The target is an AcrR family transcriptional regulator from Actinomycetes.

Target sequence: MSRRHGEELESAILQAAWDELVEVGYAKLTMESVAVRAGTSKPVIYRRWPGRAELVLAAWRRRVPREGDLPDTGNLRADLLTLLERTLHRFDDTPRDVLAGLMTETFRDPEVFALLLKQIAAATHRPSIETIVGRAVERGEIRPVELTARAARLPLDLIRVEAAFYHREITEKTITEIVDDVFLPLLRGLAR

Starting minibinder sequence: SEMTKKEVKKNAIEQLKKALEENDGDETFKEFLEELLELIEKTPPDDVEKAAADFIINFMKTD

Predicted starting complex, target first:
């Protein structure tokens, strides 16, 4: 019971931090303004997050889904499509310029940027594609496949390139082409 | 009080190089750092913040 109250309070504080960030931006966000919005006190927040950067980056990390989000329908193509579609839409409820503004503020403070990098280090290495393909092999949908790290991350890397360097808008057609015309043929060629 | 775009680029590069030196062989994180460093180095200062932000946001989505 007390553990659940702590989770509810923590979740409320992180939601308030994110809402405050969206409304006023990182530069104007304060521990006091978050406490007011969350209906709590600054000491309660400081007990869990030593500073504003830790609080906001924790709020951001909470919005990046982890382990329990992997699709598992029993169909390889459907699971791959669902994974990539969820990846595409993960932050649809948050304006991208708010996310970019947050990143801009982290770059302008080397200590905060170092903290961002540590948060990313703690979150890296999630074999989502390998898990989905492994399940398909286990149920006999495809024959055993040996995936290098490069091959396994190819669908997600193609999305990154489209989003980051060439075109910020990725369509359902793009996702379908990546799965049907690139990755599934690759898996069939690698299968033994 | 406010850093120039050139200073922002320089500081980001310095922090990425430091993180690479401190990395103890985690290949996924190492590749992230190398790719972001390469991106920032190739990007004019006026565009670094947007390009780096897009890279990081998309990485966090796919990881």
């Amino acid at each position: 019971m007390s553990r659940r109250h702590g989770e509810e309070l923590e979740s409320a504080i992180l939601q308030a931090a994110w809402d405050e960030l969206v409304e006023v931006g990182y530069a104007k966000l304060t521990m006091e303004s978050v406490a007011v919005r969350a209906g709590t006190s600054k000491p309660v927040i400081y007990r869990r997050w030593p500073g504003r950067a830790e609080l906001v980056l924790a709020a951001w990390r909470r919005r990046v889904p982890r382990e329990g989000d992997l699709p598992d329908t029993g169909n390889l193509r459907a699971d791959l499509l669902t994974l990539l579609e969820r990846t595409l839409h993960r932050f649809d409820d948050t304006p991208r310029d708010v996310l970019a503004g947050l990143m801009t503020e982290t770059f302008r403070d080397p200590e905060v940027f170092a903290l961002l990098l540590k948060q990313i280090a703690a979150a890296t290495h999630r074999p989502s594609i390998e898990t989905i393909v492994g399940r398909a092999v286990e149920r006999g949908e495809i024959r055993p496949v040996e995936l290098t790290a490069r091959a396994a991350r190819l669908p997600l890397d193609l999305i990154r390139v489209e989003a980051a360097f060439y075109h910020r808008e990725i369509t359902e057609k793009t996702i379908t082409e990546i799965v049907d015309d690139v990755f599934l043929p690759l898996l069939r060629g690698l299968a033994r | 009080s406010e850093m120039t775009k050139k200073e922002v680029k320089k500081n980001a590069i310095e922090q990425l190089k430091k993180a690479l030196e401190e990395n103890d062989g985690d290949e996924t994180f190492k590749e992230f750092l190398e790719e972001l460093l390469e991106l920032i180095e190739k990007t004019p200062p006026d565009d670094v913040e947007k390009a780096a932000a897009d890279f990081i946001i998309n990485f966090m989505k796919t990881d």

All structures and binding outcomes described here were computed, and none was measured.

## Mutant 1: L16->F

The L16->F mutant was predicted to bind more weakly than the template, the best design so far, which at this point was the starting binder. In binder helix 1, L16 had rested against the target's F113 and L117. Phenylalanine kept F113 but traded L117 for F107, and the binder's E31 and E49 lost salt bridges to the target's R153 and R108, respectively. The ring may have been a poorer fit than leucine.

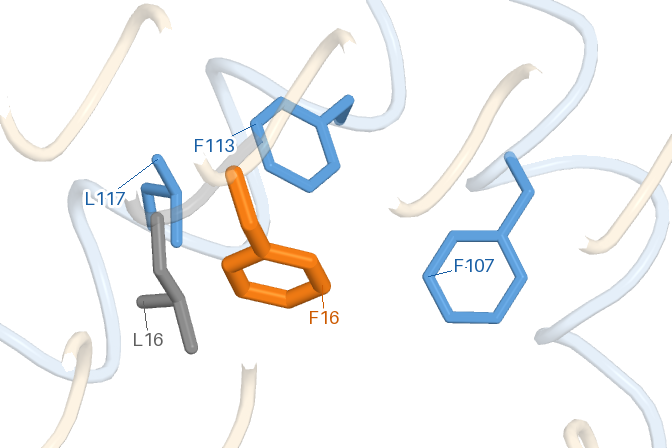
L16->F beside target F107, F113 and L117, with the old side chain in gray, the new one in orange and target residues in blue. In every panel, a dashed line is a polar contact in that particular model; the discussion ignores those that don't recur across predictions.

## Mutant 2: N58->D

With N58->D, predicted affinity for the target rose. This helix 3 position went from a hydrogen bond with the target's R96 to a salt bridge. Aspartate is almost the same size as asparagine, so the gain probably came from placing a negative charge beside the arginine. The mutant became the template.

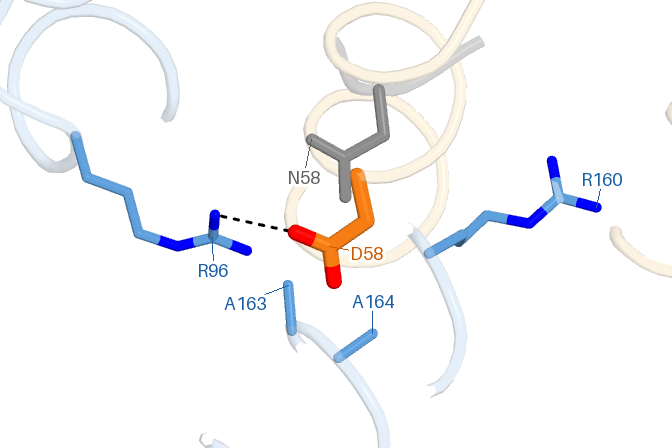
N58->D with target R96, R160, A163 and A164.

## Mutant 3: D63->Q

D63->Q was predicted to benefit binding and was carried forward. At the binder's C-terminus, D63 had lain against the target's A123 and T124, hydrogen bonding to the T124 backbone. Glutamine only grazed target V64, P65, R90 and T124, and the binder's T62 lost contact with target L156. These sparser contacts did not explain the improvement.

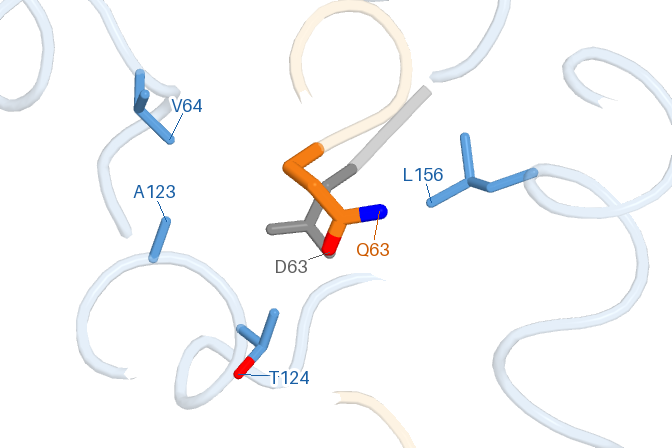
D63->Q with target V64, A123, T124 and L156.

## Mutant 4: E31->P

E31->P rendered the binder less potent in the prediction, and the template kept its glutamate. From helix 2, E31 had formed salt bridges with the target's R150 and R153, whereas proline made no lasting contact. Proline also lacks the backbone NH that a helix relies on, so both lost polar contacts and helix strain may have contributed.

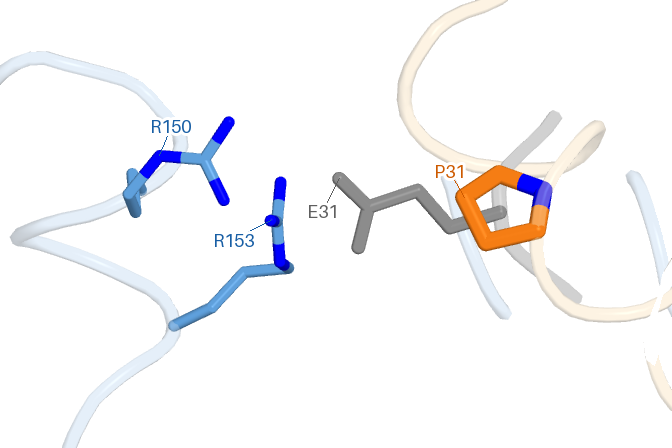
E31->P with target R150 and R153.

## Mutant 5: A12->L/D26->N/K61->S

When A12->L/D26->N/K61->S was modeled, the complex was stabilized, and this became the template. In helix 1, alanine had touched the target's F113, while leucine reached F107 as well. In the loop before helix 2, N26 kept a hydrogen bond to target T124 and exchanged contacts with H125 for a hydrogen bond to the A121 backbone.

In helix 3, K61 had held a positive charge near the target's R96. Serine removed that charge, stayed against target F91 and hydrogen bonded to T94. Better hydrophobic packing and less repulsion were both plausible, but no single substitution could be credited.

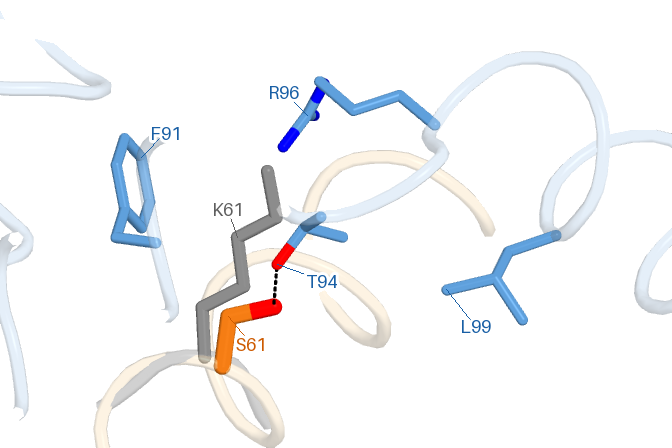
K61->S with target F91, T94, R96 and L99.

## Mutant 6: S61->R

S61->R appeared to hurt predicted binding, so serine stayed. Arginine gave up the packing on the target's F91 and the hydrogen bond to T94, and it put a positive charge back near R96. This suggested that a small, neutral side chain suited the spot better than a long, positive one.

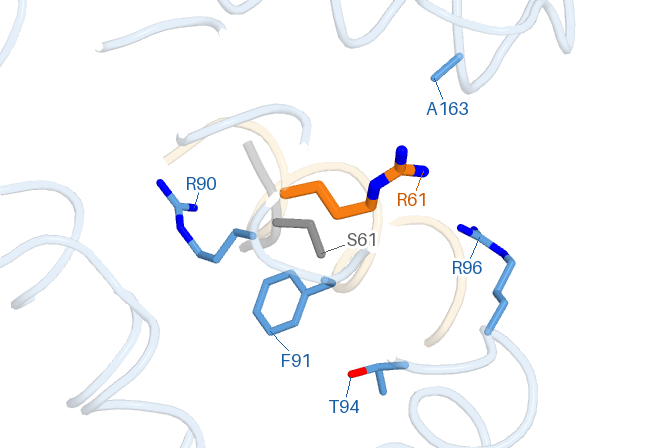
S61->R with target R90, F91, T94, R96 and A163.

## Mutant 7: A19->H

The A19->H mutant was predicted to bind about as strongly as the template and was not kept. In helix 1, alanine had only brushed the target's L117, while histidine settled against both A114 and L117. There was apparently room for a larger side chain, but the extra contact brought no clear gain.

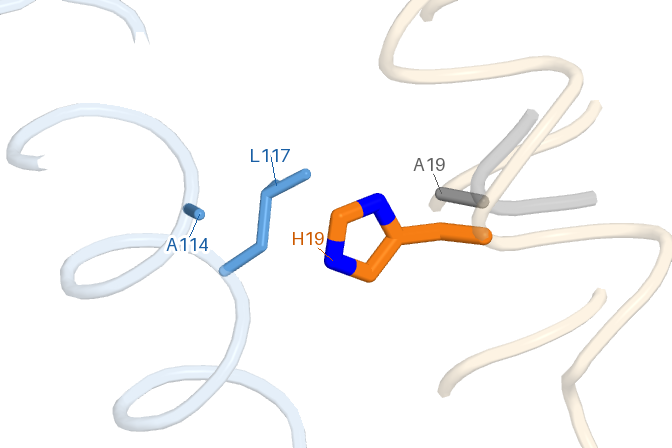
A19->H with target A114 and L117.

## Mutant 8: V8->P/D58->Q/F59->I

With V8->P/D58->Q/F59->I, computed affinity fell, and the template was unchanged. Proline in helix 1 lost valine's contact with the target's R108. In helix 3, Q58 lay against target R160 and A164, without aspartate's salt bridge to R96 or its contact with F91. I59 touched target R160 instead of I120 and T124, where phenylalanine had sat. Any of these substitutions could have been responsible.

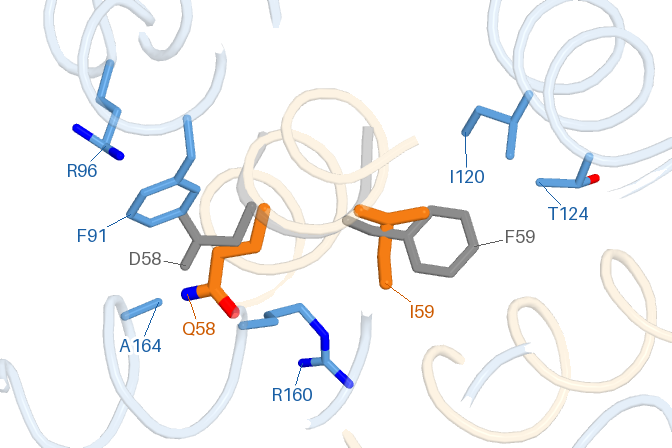
D58->Q/F59->I with target F91, R96, I120, T124, R160 and A164.

## Mutant 9: L12->V

L12->V was detrimental to predicted binding, and leucine was retained. Valine still touched the target's F107 and F113, but neighboring contacts shifted: the binder's Q15 lost its hydrogen bond to the target's P110 backbone, while binder N11 gained one to the F107 backbone. Shorter and less suited to helices, valine probably filled the space beside the aromatic rings less well.

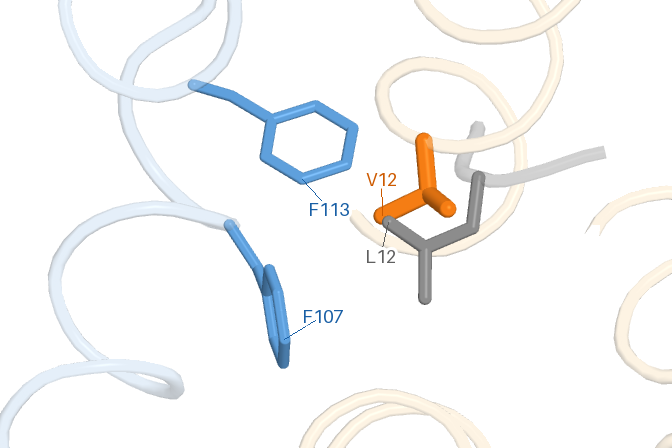
L12->V with target F107 and F113.

## Mutant 10: A52->G

A52->G left the binder about equally potent in the prediction and was not adopted. The methyl group of this helix 3 alanine had rested on the target's F107, which glycine scarcely reached. That small contact seemed dispensable, perhaps because the binder's L12, A53 and I56 also covered the ring.

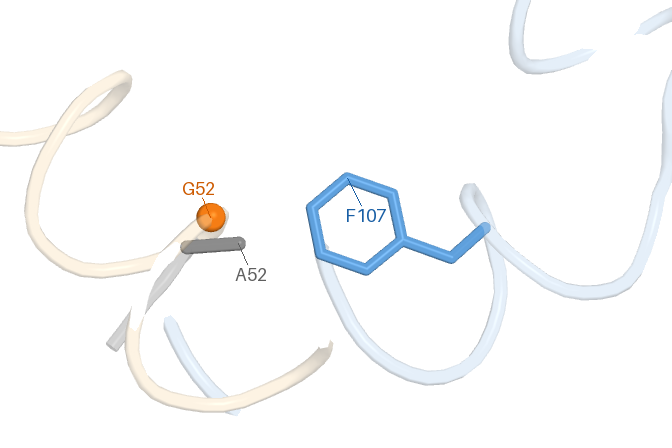
A52->G with target F107.

## Mutant 11: F29->Y/E31->S/I40->V

When F29->Y/E31->S/I40->V was modeled, the stability of the complex was essentially unaffected, so the template stood. All three positions lay in helix 2. Tyrosine preserved phenylalanine's packing on the target's L117, I120 and A121 and added a hydrogen bond to the L117 backbone. S31 replaced the salt bridge to target R153 with a hydrogen bond, and neither residue at position 40 made steady contact with the target. The substitutions may each have been harmless, or gains and losses may have canceled.

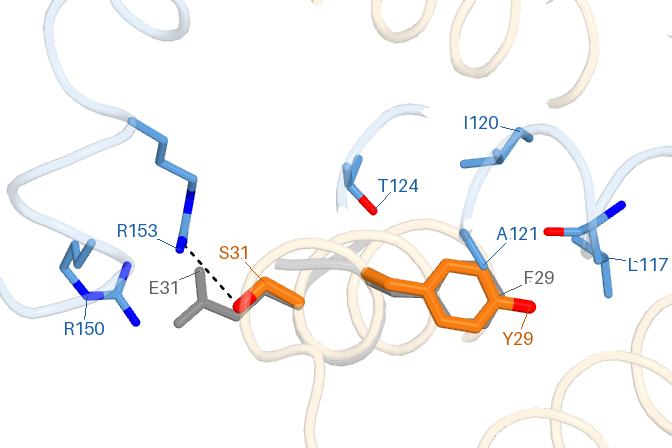
F29->Y/E31->S with target L117, I120, A121, T124, R150 and R153.

## Mutant 12: S1->D

S1->D looked neutral for predicted binding and was left out. The binder's N-terminal serine had only skimmed the target's R108, and aspartate formed no persistent contact. A negative charge on a presumably mobile chain end was not enough to secure a salt bridge.

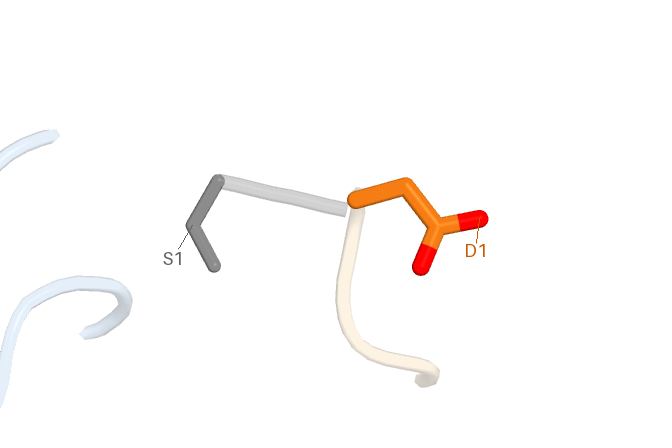
S1->D, with the old binder overlaid on the new pose and no target residue near enough to be drawn.

## Mutant 13: F59->G

The F59->G mutant was predicted to bind far more weakly than the template and was discarded. The phenylalanine in helix 3 had packed against the target's I120 and T124, and glycine lost that contact entirely. Binder Q15, over in helix 1, also came away from target P110. Removing the ring likely left a hydrophobic gap, and glycine's flexibility may have loosened the helix too.

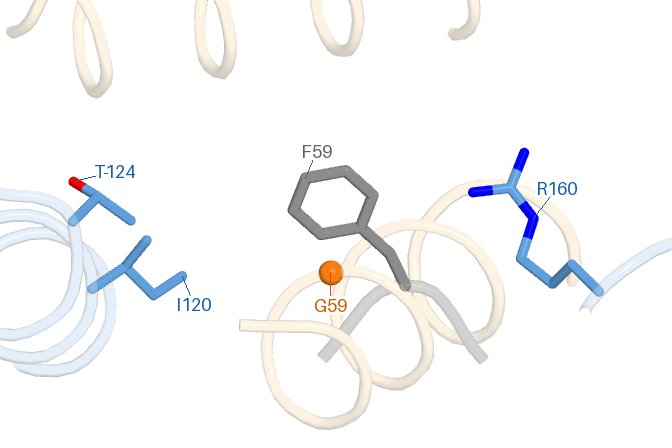
F59->G with target I120, T124 and R160.

## Mutant 14: L16->F

With L16->F, now made on the current template, predicted affinity fell again, and leucine stayed. This time phenylalanine kept leucine's target partners, F113 and L117, but binder Q15 lost its hold on target P110 and binder M3 left target R108. Contacts elsewhere were lost in both backgrounds, suggesting that the ring disturbed how the binder sat on the target.

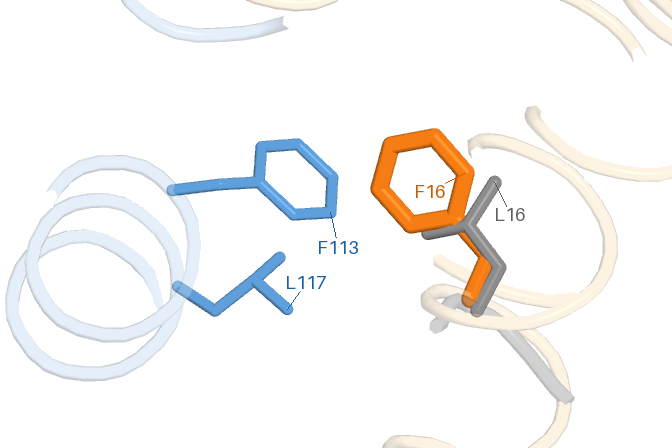
L16->F with target F113 and L117.

## Mutant 15: E27->R

E27->R was about neutral for computed binding and was not carried forward. At the start of helix 2, glutamate had made only glancing contact with the target's A149, and arginine did the same with L147, T148 and A149. The position was probably too peripheral for a charge reversal to matter.

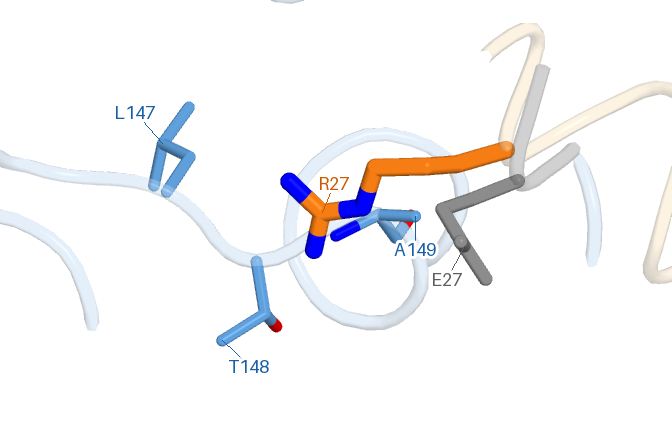
E27->R with target L147, T148 and A149.

## Mutant 16: F29->Y/E31->S/S61->T

F29->Y/E31->S/S61->T made the binder neither clearly more nor less potent in the prediction, and the template was retained. Y29 again hydrogen bonded to the target's L117 backbone, though it now packed only on I120 and A121. S31 again swapped the salt bridge with target R153 for a hydrogen bond. T61 stayed on target F91 and lost serine's hydrogen bond to T94, but it lay against R90 and bonded to it through its own backbone. In this combination, another small, neutral residue seemed acceptable at position 61.

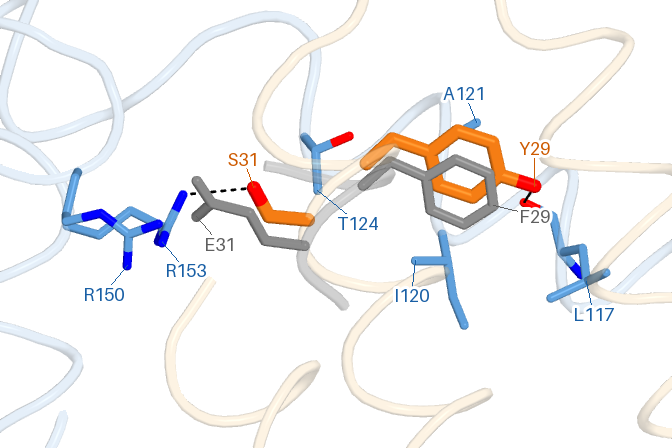
F29->Y/E31->S with target L117, I120, A121, T124, R150 and R153.

## The best design and what the target favors

The best design was mutant 5, which carried A12->L/D26->N/N58->D/K61->S/D63->Q. It was predicted to bind far better than the starting binder, with a confidently modeled interface.

Final sequence: SEMTKKEVKKNLIEQLKKALEENDGNETFKEFLEELLELIEKTPPDDVEKAAADFIIDFMSTQ

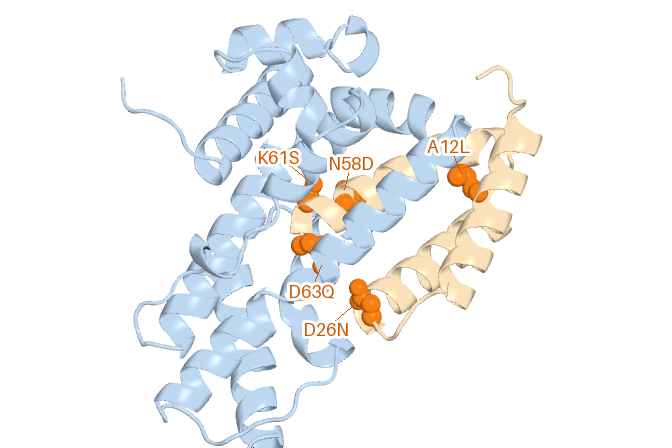
The whole final complex, with the target in pale blue, the binder in pale orange and the side chains that differ from the start as orange spheres.

The predictions favored well-fitted hydrophobic side chains along the target's nonpolar surface. Binder F59, against target I120 and T124, mattered most among the positions tested singly. Leucine did better than valine at binder position 12, beside target F107 and F113, and better than phenylalanine at 16, beside F113 and L117. Binder F29, I56, I57 and M60 extended this packing, though the last three were never varied.

Around the target's R96, the predictions favored a negative charge at binder position 58 and a small, neutral residue at 61. Binder position 31 held a polar partner for target R153, either glutamate or, in combination with other substitutions, serine. Glutamine was preferred to aspartate at 63 for unclear reasons, while the changes at binder positions 1, 19, 27 and 52 made little difference.

The predictions argued against a positive charge near the target's R96, proline at binder position 31, a bulky ring at 16 and, above all, removing the side chain at 59.